# Mutating a nanobody against a Dopa 4,5-dioxygenase family protein

Sequence of the target, a Dopa 4,5-dioxygenase family protein: MDEEQCCTVLPVLDRDPDEGYPGSGSLGKNPTRNDRMTDTSPARDINPACIRYYHAHLYYEDAAGLAAARQLAEAAAARFELRVGRFHEKPVGPHPKWSCQLSFAPEHFGKIVPWLALNRGELDIFVHLGTDDDLFDHTQGVIWLGHSHPLDLSGFTADT

Starting nanobody, numbered sequentially along its chain: QVQLVESGGGLVQAGGSLRLSCTASGRSISNFPLAWFRQAPGKEREFLATVLKSDGSTYYMDSVKGRFTISRDKGKNTVYLQMDSLKPEDTAVYYCTAVLVTDGTERYWGQGTQVTVSS

Backbone model:
């Protein structure tokens, strides 16, 4: 069934995805999407071929963090095929901190993400999938390197 | 616009050495990170070494660490890869690359230079 999930793919790096993150508010969360532990359930088998790209958002909150993020992004861009976005100096979109987006294709995940985990220093990094479902990508499709932070998810319902 | 031209490849016996050069034109190499990659037949292009513009730090793939050395000469606008203790598995086309990270990312690749290590 994998072909149909990937037949029509939106552009991976459509128009600087750092823009147009409306909203604020926090997913203070619930945790318990797994509350039905006794209920069930069959293993899910969603095919990873539906993943069209990854984003890794480098989080920082002051000038020292910004300098570290620039150096990490430079090092990553020298090694890997990825795109470095703008270094924001205010929260944008769902992000509770200042951030810079790294964008890369799925075939590079196994090299880039471990390298970021090993080289991030004190920076927290929010990694997420790129599928057709932005809300899924920012809730279930997430990988945190370092500490996790609540996101403002209100903007993902505005594009429907 | 940056153009990169590699040179210095050739045929060498195992255990030998080569020095690759990559000369840039259009912009100064002191203003962006530089890296070497290689691609063996039928394989994906792989990272070898980089020198960062920010602090001049160098990093190497583990399989070449201690055998390969990246360096640059700003006056000649050239980056080098000194390759020592060459092995047959080092046979590949070697590419240099430059990445400009300003507002977005621009990547430039050379045409490549062939290195062949005979046993």
């Amino acid at each position: 069934m994998d072909e149909e999930q990937c037949c029509t793919v939106l552009p991976v790096l459509d128009r600087d995805p750092d823009e147009g993150y409306p909203g604020s508010g926090s997913l203070g969360k619930n945790p318990t999407r797994n509350d039905r532990m006794t209920d069930t359930s069959p293993a899910r088998d969603i095919n990873p071929a539906c993943i069209r790209y990854y984003h890794a958002h480098l989080y920082y909150e002051d000038a020292a963090g910004l300098a570290a993020a620039r150096q990490l992004a430079e090092a990553a861009a020298a090694r890997f095929e990825l795109r470095v976005g703008r270094f924001h100096e205010k929260p944008v979109g769902p992000h509770p901190k200042w951030s810079c987006q790294l964008s890369f294709a799925p075939e590079h995940f196994g090299k880039i993400v471990p390298w970021l985990a090993l080289n991030r220093g004190e920076l927290d990094i929010f990694v997420h999938l790129g599928t057709d479902d932005d809300l899924f990508d920012h809730t279930q499709g997430v990988i945190w390197l370092g500490h996790s932070h609540p996101l403002d998810l209100s903007g993902f319902t505005a594009d429907t | 616009q940056v153009q990169l031209v590699e040179s210095g490849g050739g045929l060498v016996q195992a255990g030998g050495s080569l020095r690759l050069s990559c000369t840039a034109s259009g912009r100064s190499i002191s203003n962006f990170p530089l890296a070497w990659f290689r691609q063996a037949p039928g394989k994906e292009r792989e990272f070898l070494a980089t020198v960062l513009k920010s602090d001049g730090s160098t990093y190497y793939m583990d399989s070449v660490k201690g055998r390969f050395t990246i360096s640059r000469d700003k006056g000649k606008n050239t980056v080098y890869l000194q390759m020592d203790s060459l092995k047959p598995e080092d046979t590949a086309v070697y590419y240099c690359t430059a990445v400009l990270v300003t507002d977005g990312t621009e990547r430039y690749w050379g045409q490549g230079t062939q290195v062949t290590v005979s046993s």

All structures and binding effects here are computed rather than measured, and may be mistaken.

1. In the nanobody, Thr50 of CDR2 rests on the target's Ala78, and Arg107 of CDR3 hydrogen-bonds to the backbone of Ala77 and Phe80. Would adopting T50I with R107N improve predicted binding? No, it is a setback, and no reliable pose emerges. Asparagine may be too short to reach that backbone, though either mutation could be responsible.

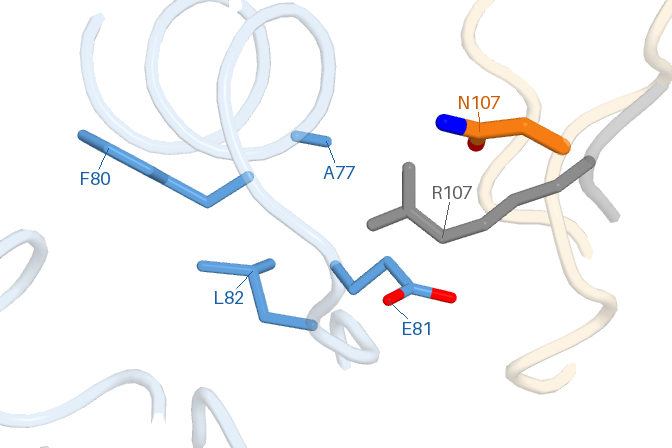
R107N, overlaid on the earlier pose near Ala77 and Phe80, with the old side chain gray, the new one orange and target residues blue. Dashes in these pictures mark polar contacts in a single prediction; the text goes by what most predictions agree on, which may be fewer bonds.

2. The binder's Tyr59 grazes the target's Arg79, while Thr105 lies against Arg83 and hydrogen-bonds to the Val84 backbone. How would Y59W with T105V change the interaction? It is predicted to weaken, leaving the placement uncertain. Valine has threonine's shape without its hydroxyl, which may cost the hydrogen bond, but the bulkier tryptophan could also contribute.

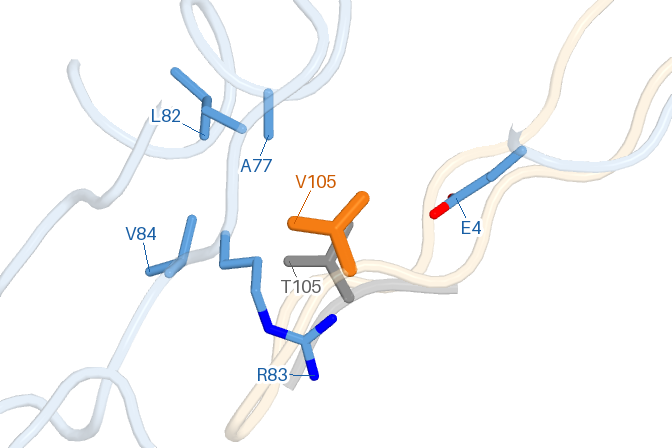
T105V beside the target's Leu82, Arg83 and Val84.

3. Val99 in CDR3 sits against the target's Ala77. Does V99K reduce the binder's hold? Yes, the predicted hold is reduced, and the complex cannot be modelled with confidence. A long, charged lysine probably suits this small nonpolar contact poorly.

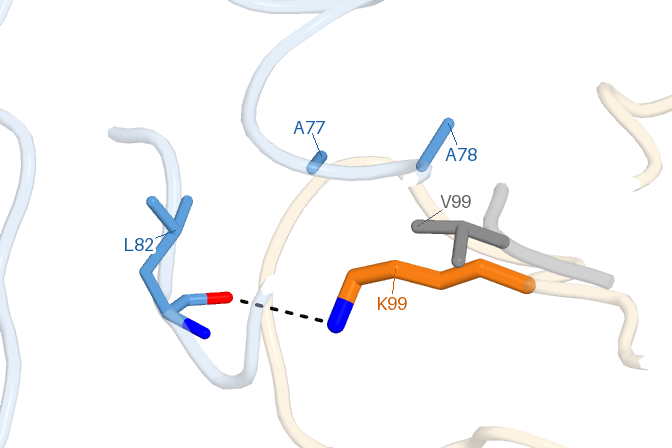
V99K near the target's Ala77, Ala78 and Leu82.

4. Asp55 in CDR2 hydrogen-bonds to the target's Gln71, and Val99 meets Ala77. Would D55A with V99I be an improvement on the parent sequence? No, predicted binding suffers, with no dependable pose. Alanine cannot make the side-chain hydrogen bond and isoleucine may crowd the target's helix, but their effects cannot be separated.

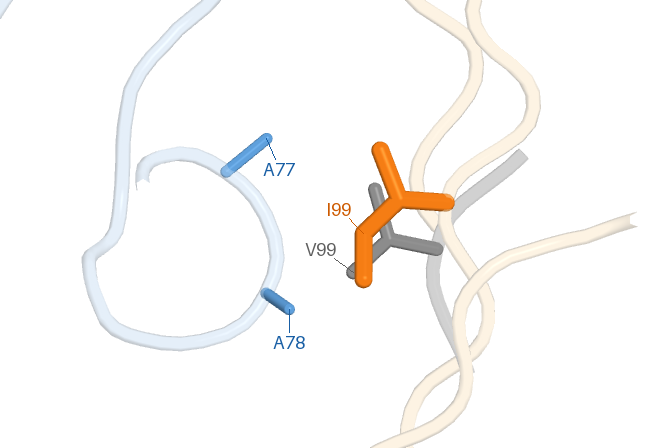
V99I beside the target's Ala77 and Ala78.

5. Asp103 in CDR3 forms a salt bridge with the target's Arg86, and Arg107 bonds to the backbone at Ala77 and Phe80. What would D103F with R107N do to the interaction? The prediction is that it weakens, and no clear binding mode appears. Both mutations remove a charged group that had a polar partner, so either may matter.

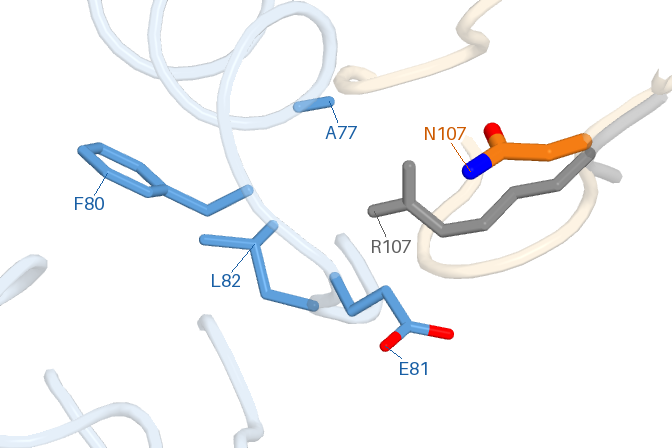
R107N, overlaid on the earlier pose near the target's Ala77, Phe80, Glu81 and Leu82.

6. Does D103L alone, replacing the binder's partner for the target's Arg86, loosen the hold? Yes, the modelled hold is looser and the pose unresolved. Leucine is close to aspartate in size but has no charge, which suggests that the salt bridge matters in this parent sequence.

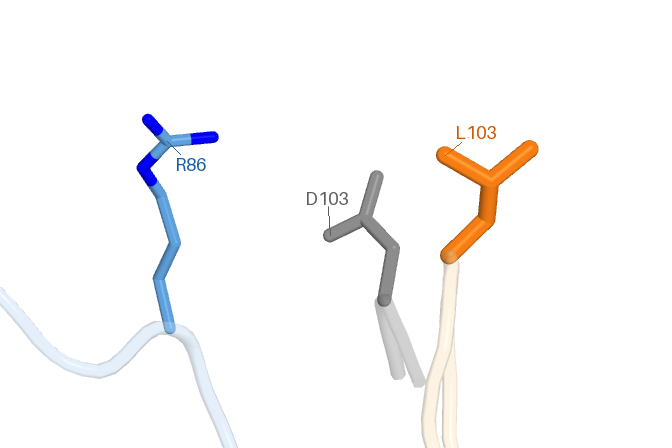
D103L beside the target's Arg86.

7. Ser54 in CDR2 hydrogen-bonds to the target's Glu74 through both backbone and side chain, and Thr105 contacts Arg83 and Val84. Would switching to S54A with T105M help? No, it is a predicted setback, without a trustworthy pose. Each mutation removes a hydroxyl that probably helps position its loop, and neither can be singled out.

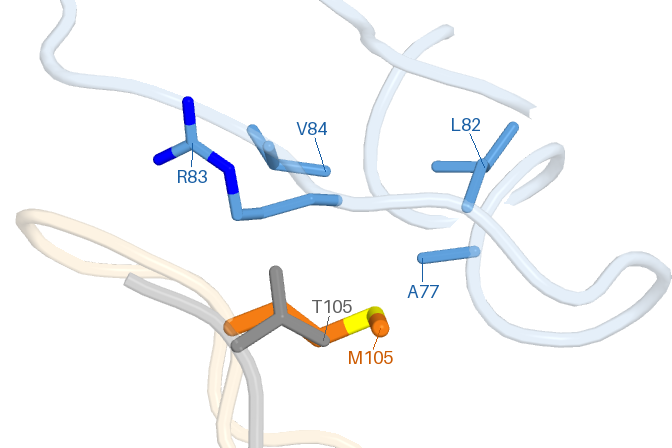
T105M near the target's Leu82, Arg83 and Val84.

8. How would D103F by itself, at the salt bridge to the target's Arg86, change the interaction? It is expected to weaken it, and the binder finds no convincing placement. An aromatic ring can stack on arginine, but here it apparently does no better than leucine at replacing a negative charge.

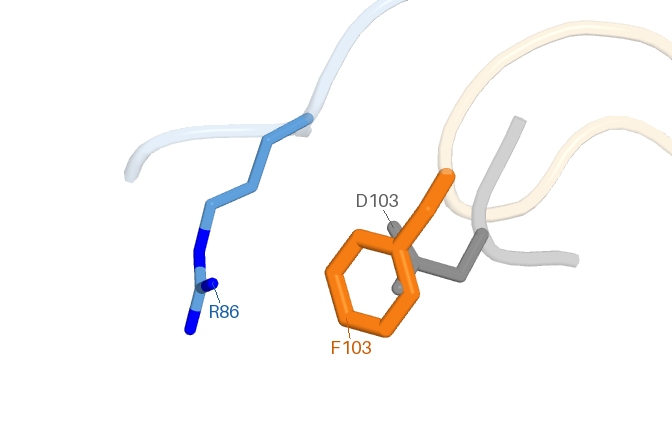
D103F beside the target's Arg86.

9. The binder's Asp103 pairs with the target's Arg86, and Arg107 reaches the Ala77 and Phe80 backbone. Does D103N with R107H reduce the hold? Yes, the computed hold drops and the pose is uncertain. Both replacements are polar, but asparagine lacks the charge and histidine lacks arginine's reach, so either could explain the loss.

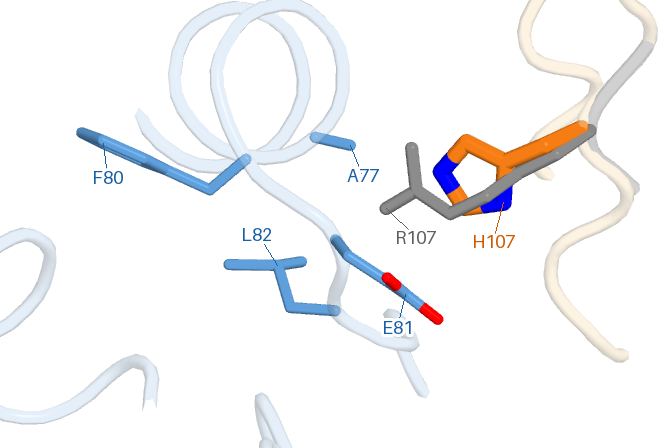
R107H near the target's Ala77, Phe80, Glu81 and Leu82.

10. Thr105 of the binder lies along the target's Arg83 and bonds to the Val84 backbone. Would T105K improve on the parent sequence? No, it is predicted to bind less well, with no settled pose. Lysine brings positive charge near Arg83 and, like valine and methionine, lacks the hydroxyl that this position seems to need.

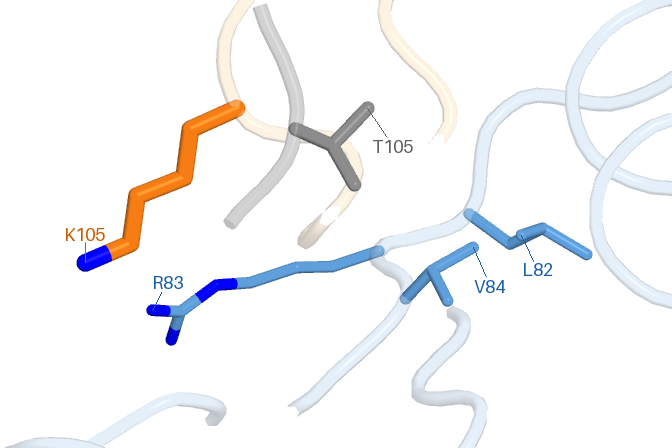
T105K, overlaid on the earlier pose near the target's Leu82, Arg83 and Val84.

11. In CDR3, Val101 rests on the target's Val84, and Gly104 only brushes it. How would V101I with G104D change the interaction? It is predicted to strengthen it, and this variant becomes the parent sequence. Ile101 keeps the Val84 contact, while Asp104 gains a salt bridge with Arg83. That charge pair is a plausible cause, although the larger isoleucine may share the credit.

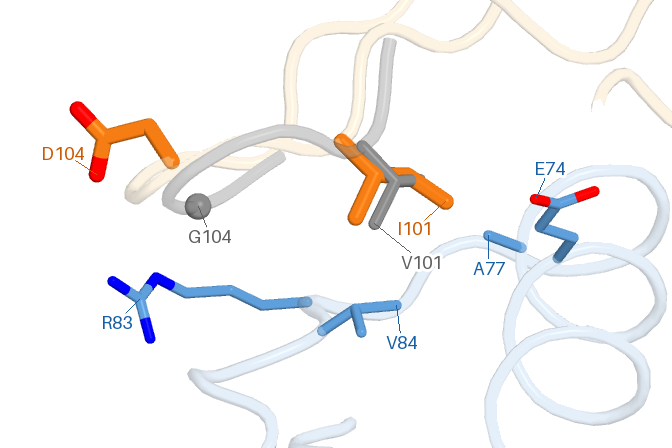
V101I and G104D with the target's Glu74, Ala77, Arg83 and Val84.

12. Asn31 in CDR1 has no lasting contact with the target. Does N31G reduce the hold? No, the predicted hold is about the same, so the parent sequence keeps Asn31. Glycine makes no lasting contact either, suggesting that this position contributes little to the interface.

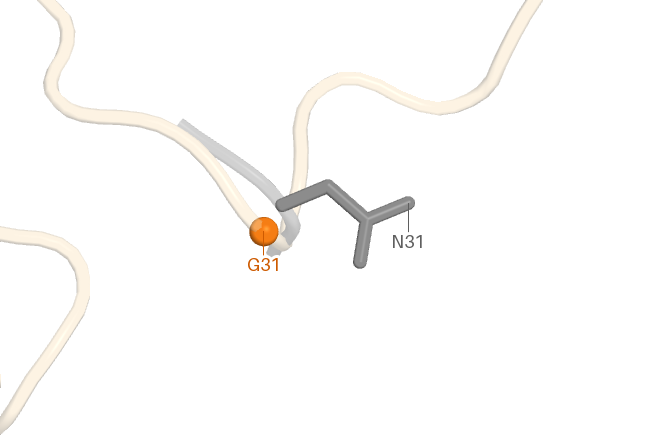
N31G, with no target residue close enough to draw.

13. Thr102 in CDR3 only skims the target's Val84. Would taking up T102G improve predicted binding? Yes, it is an improvement, and Gly102 joins the parent sequence. Glycine skims Val84 just as lightly, so the contacts do not explain the gain. Its backbone freedom may let the loop bend more comfortably.

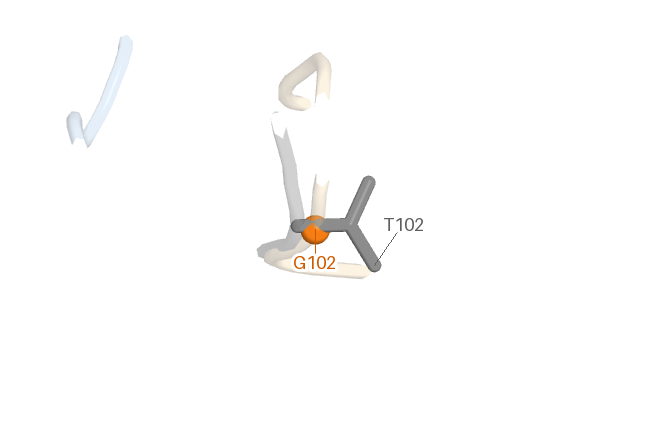
T102G, with the old binder overlaid on the new pose and no target residue close enough to draw.

14. Leu52 in CDR2 covers the target's Gln71, Glu74 and Ala75, while Arg107 now bonds to the backbone of Ala77, Ala78 and Phe80. How would L52Q with R107Y affect the interaction? It weakens in the prediction, and the parent sequence stands. Tyr107 bonds to the backbone of Ala77, Phe80 and Leu82 and leans on Ala77 and Glu81. However, Gln52 hardly meets the helix, and Ile101 loses a contact with Glu74. The lost packing may outweigh what tyrosine offers, though neither mutation is tested alone.

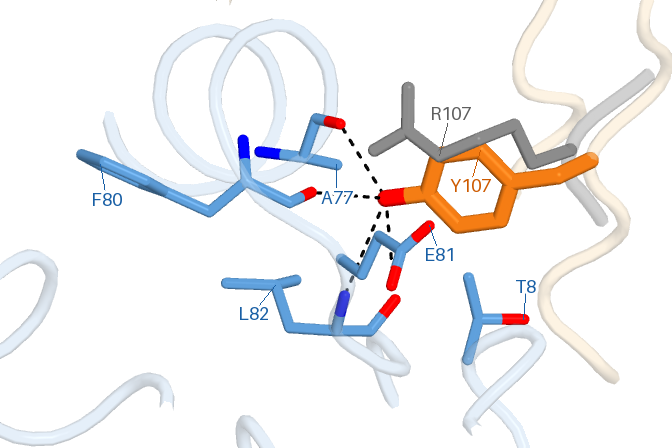
R107Y near the target's Ala77, Phe80, Glu81 and Leu82, with the old binder overlaid on the new pose.

15. The binder's Leu52 lies across the target's Gln71, Glu74 and Ala75, and Thr105 engages Arg83 and Val84. Does L52V with T105V reduce the hold? Yes, the predicted hold falls sharply, and no reliable pose remains. Valine may be too short to cover the helix at 52 and has no hydroxyl at 105, so both contacts could suffer.

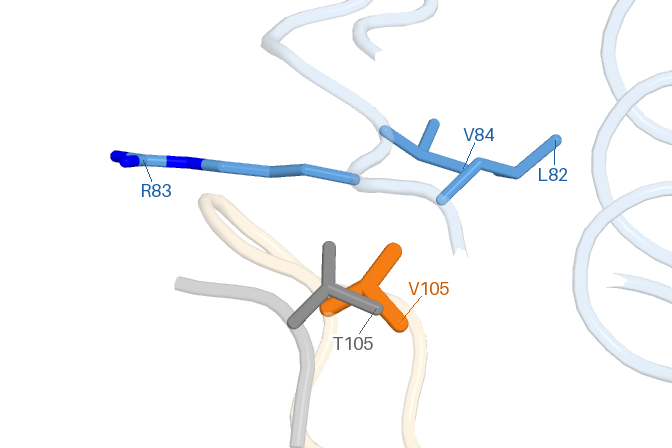
T105V beside the target's Leu82, Arg83 and Val84.

16. Pro33 in CDR1 presses against the target's Glu74. Would moving to P33T improve predicted binding? Yes, by a large margin, and Thr33 enters the parent sequence. Threonine touches Glu74 and Ala78 only lightly, so added contact does not account for the gain. Removing proline's rigid ring may let the neighboring loops settle better against the helix.

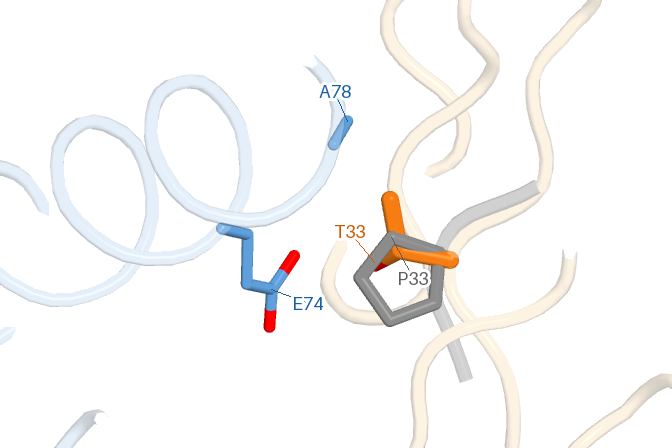
P33T beside the target's Glu74 and Ala78.

17. The binder's Thr33 lightly touches the target's Glu74 and Ala78, and Asp104 pairs with Arg83. How would T33M with D104T change the interaction? It is computed to weaken, so neither mutation is kept. Met33 nestles against Glu74 and Ala77, but Val99 loses its contact with Ala77, and Thr104 has no stable partner. The missing salt bridge, crowding by methionine, or both may be responsible.

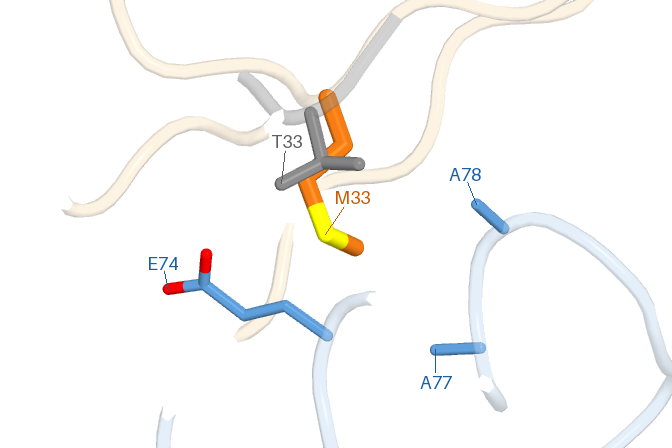
T33M near the target's Glu74, Ala77 and Ala78.

18. In CDR2, Leu52 rests on the target's Gln71, Glu74 and Ala75, and the backbone of Lys53 hydrogen-bonds to Glu74. Does L52Y with K53L reduce the hold? Yes, the predicted loss is large, and the binder cannot be placed with confidence. Tyrosine may be too bulky here, while leucine could keep the backbone bond but removes a positive charge near Glu74. Their separate effects are unknown.

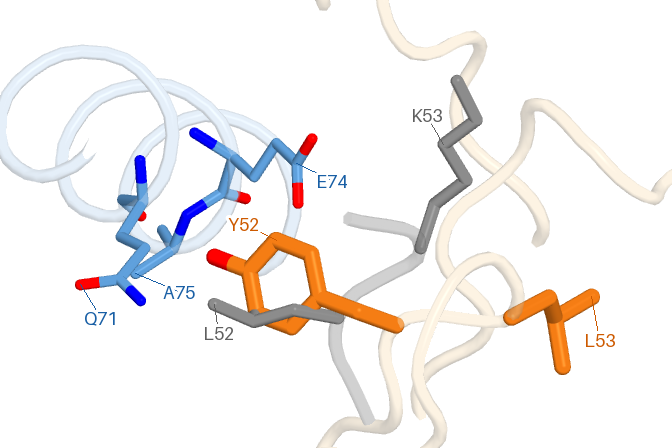
L52Y and K53L, overlaid on the earlier pose near the target's Gln71, Glu74 and Ala75.

The best design overall carries P33T, V101I, T102G and G104D. It is predicted to bind far better than the starting nanobody, with a confidently modelled interface.

Final sequence: QVQLVESGGGLVQAGGSLRLSCTASGRSISNFTLAWFRQAPGKEREFLATVLKSDGSTYYMDSVKGRFTISRDKGKNTVYLQMDSLKPEDTAVYYCTAVLIGDDTERYWGQGTQVTVSS

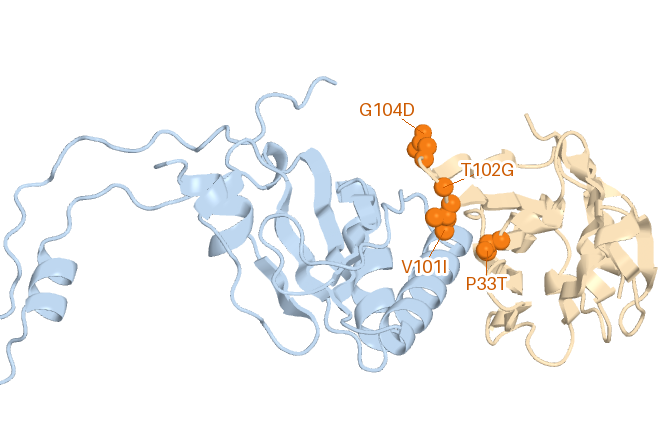
The whole final complex, with the target pale blue, the binder pale orange and the side chains that differ from the start as orange spheres.

The predictions favor a binder that covers the target's helix from Arg70 to Arg79 and the loop that follows. Along the helix, they favor compact side chains, with the binder's Leu52 over Ala75, Thr50 on Ala78 and Val99 on Ala77, and threonine over proline at 33. The binder's Lys53 backbone and Ser54 hydrogen-bond to Glu74, and Asp55 to Gln71. From the framework, Phe37 and Phe47 lie against the target's Arg79, and Glu44 pairs with Lys111.

Toward the target's loop, the predictions favor a long hydrogen-bond donor at binder position 107 for the Ala77 and Phe80 backbone, nonpolar Ile101 on Val84, flexible Gly102, acidic Asp104 facing Arg83, and a small hydroxyl side chain at 105. Support for positions 50, 52 to 55, 101, 104 and 107 comes from contacts and paired mutations, so it is less certain.

The clearest things to avoid are lysine at binder position 99 or 105 and leucine or phenylalanine at 103. Each lowers predicted binding on its own in the starting nanobody, although the Asp103 salt bridge to the target's Arg86 is not among the final design's steady contacts.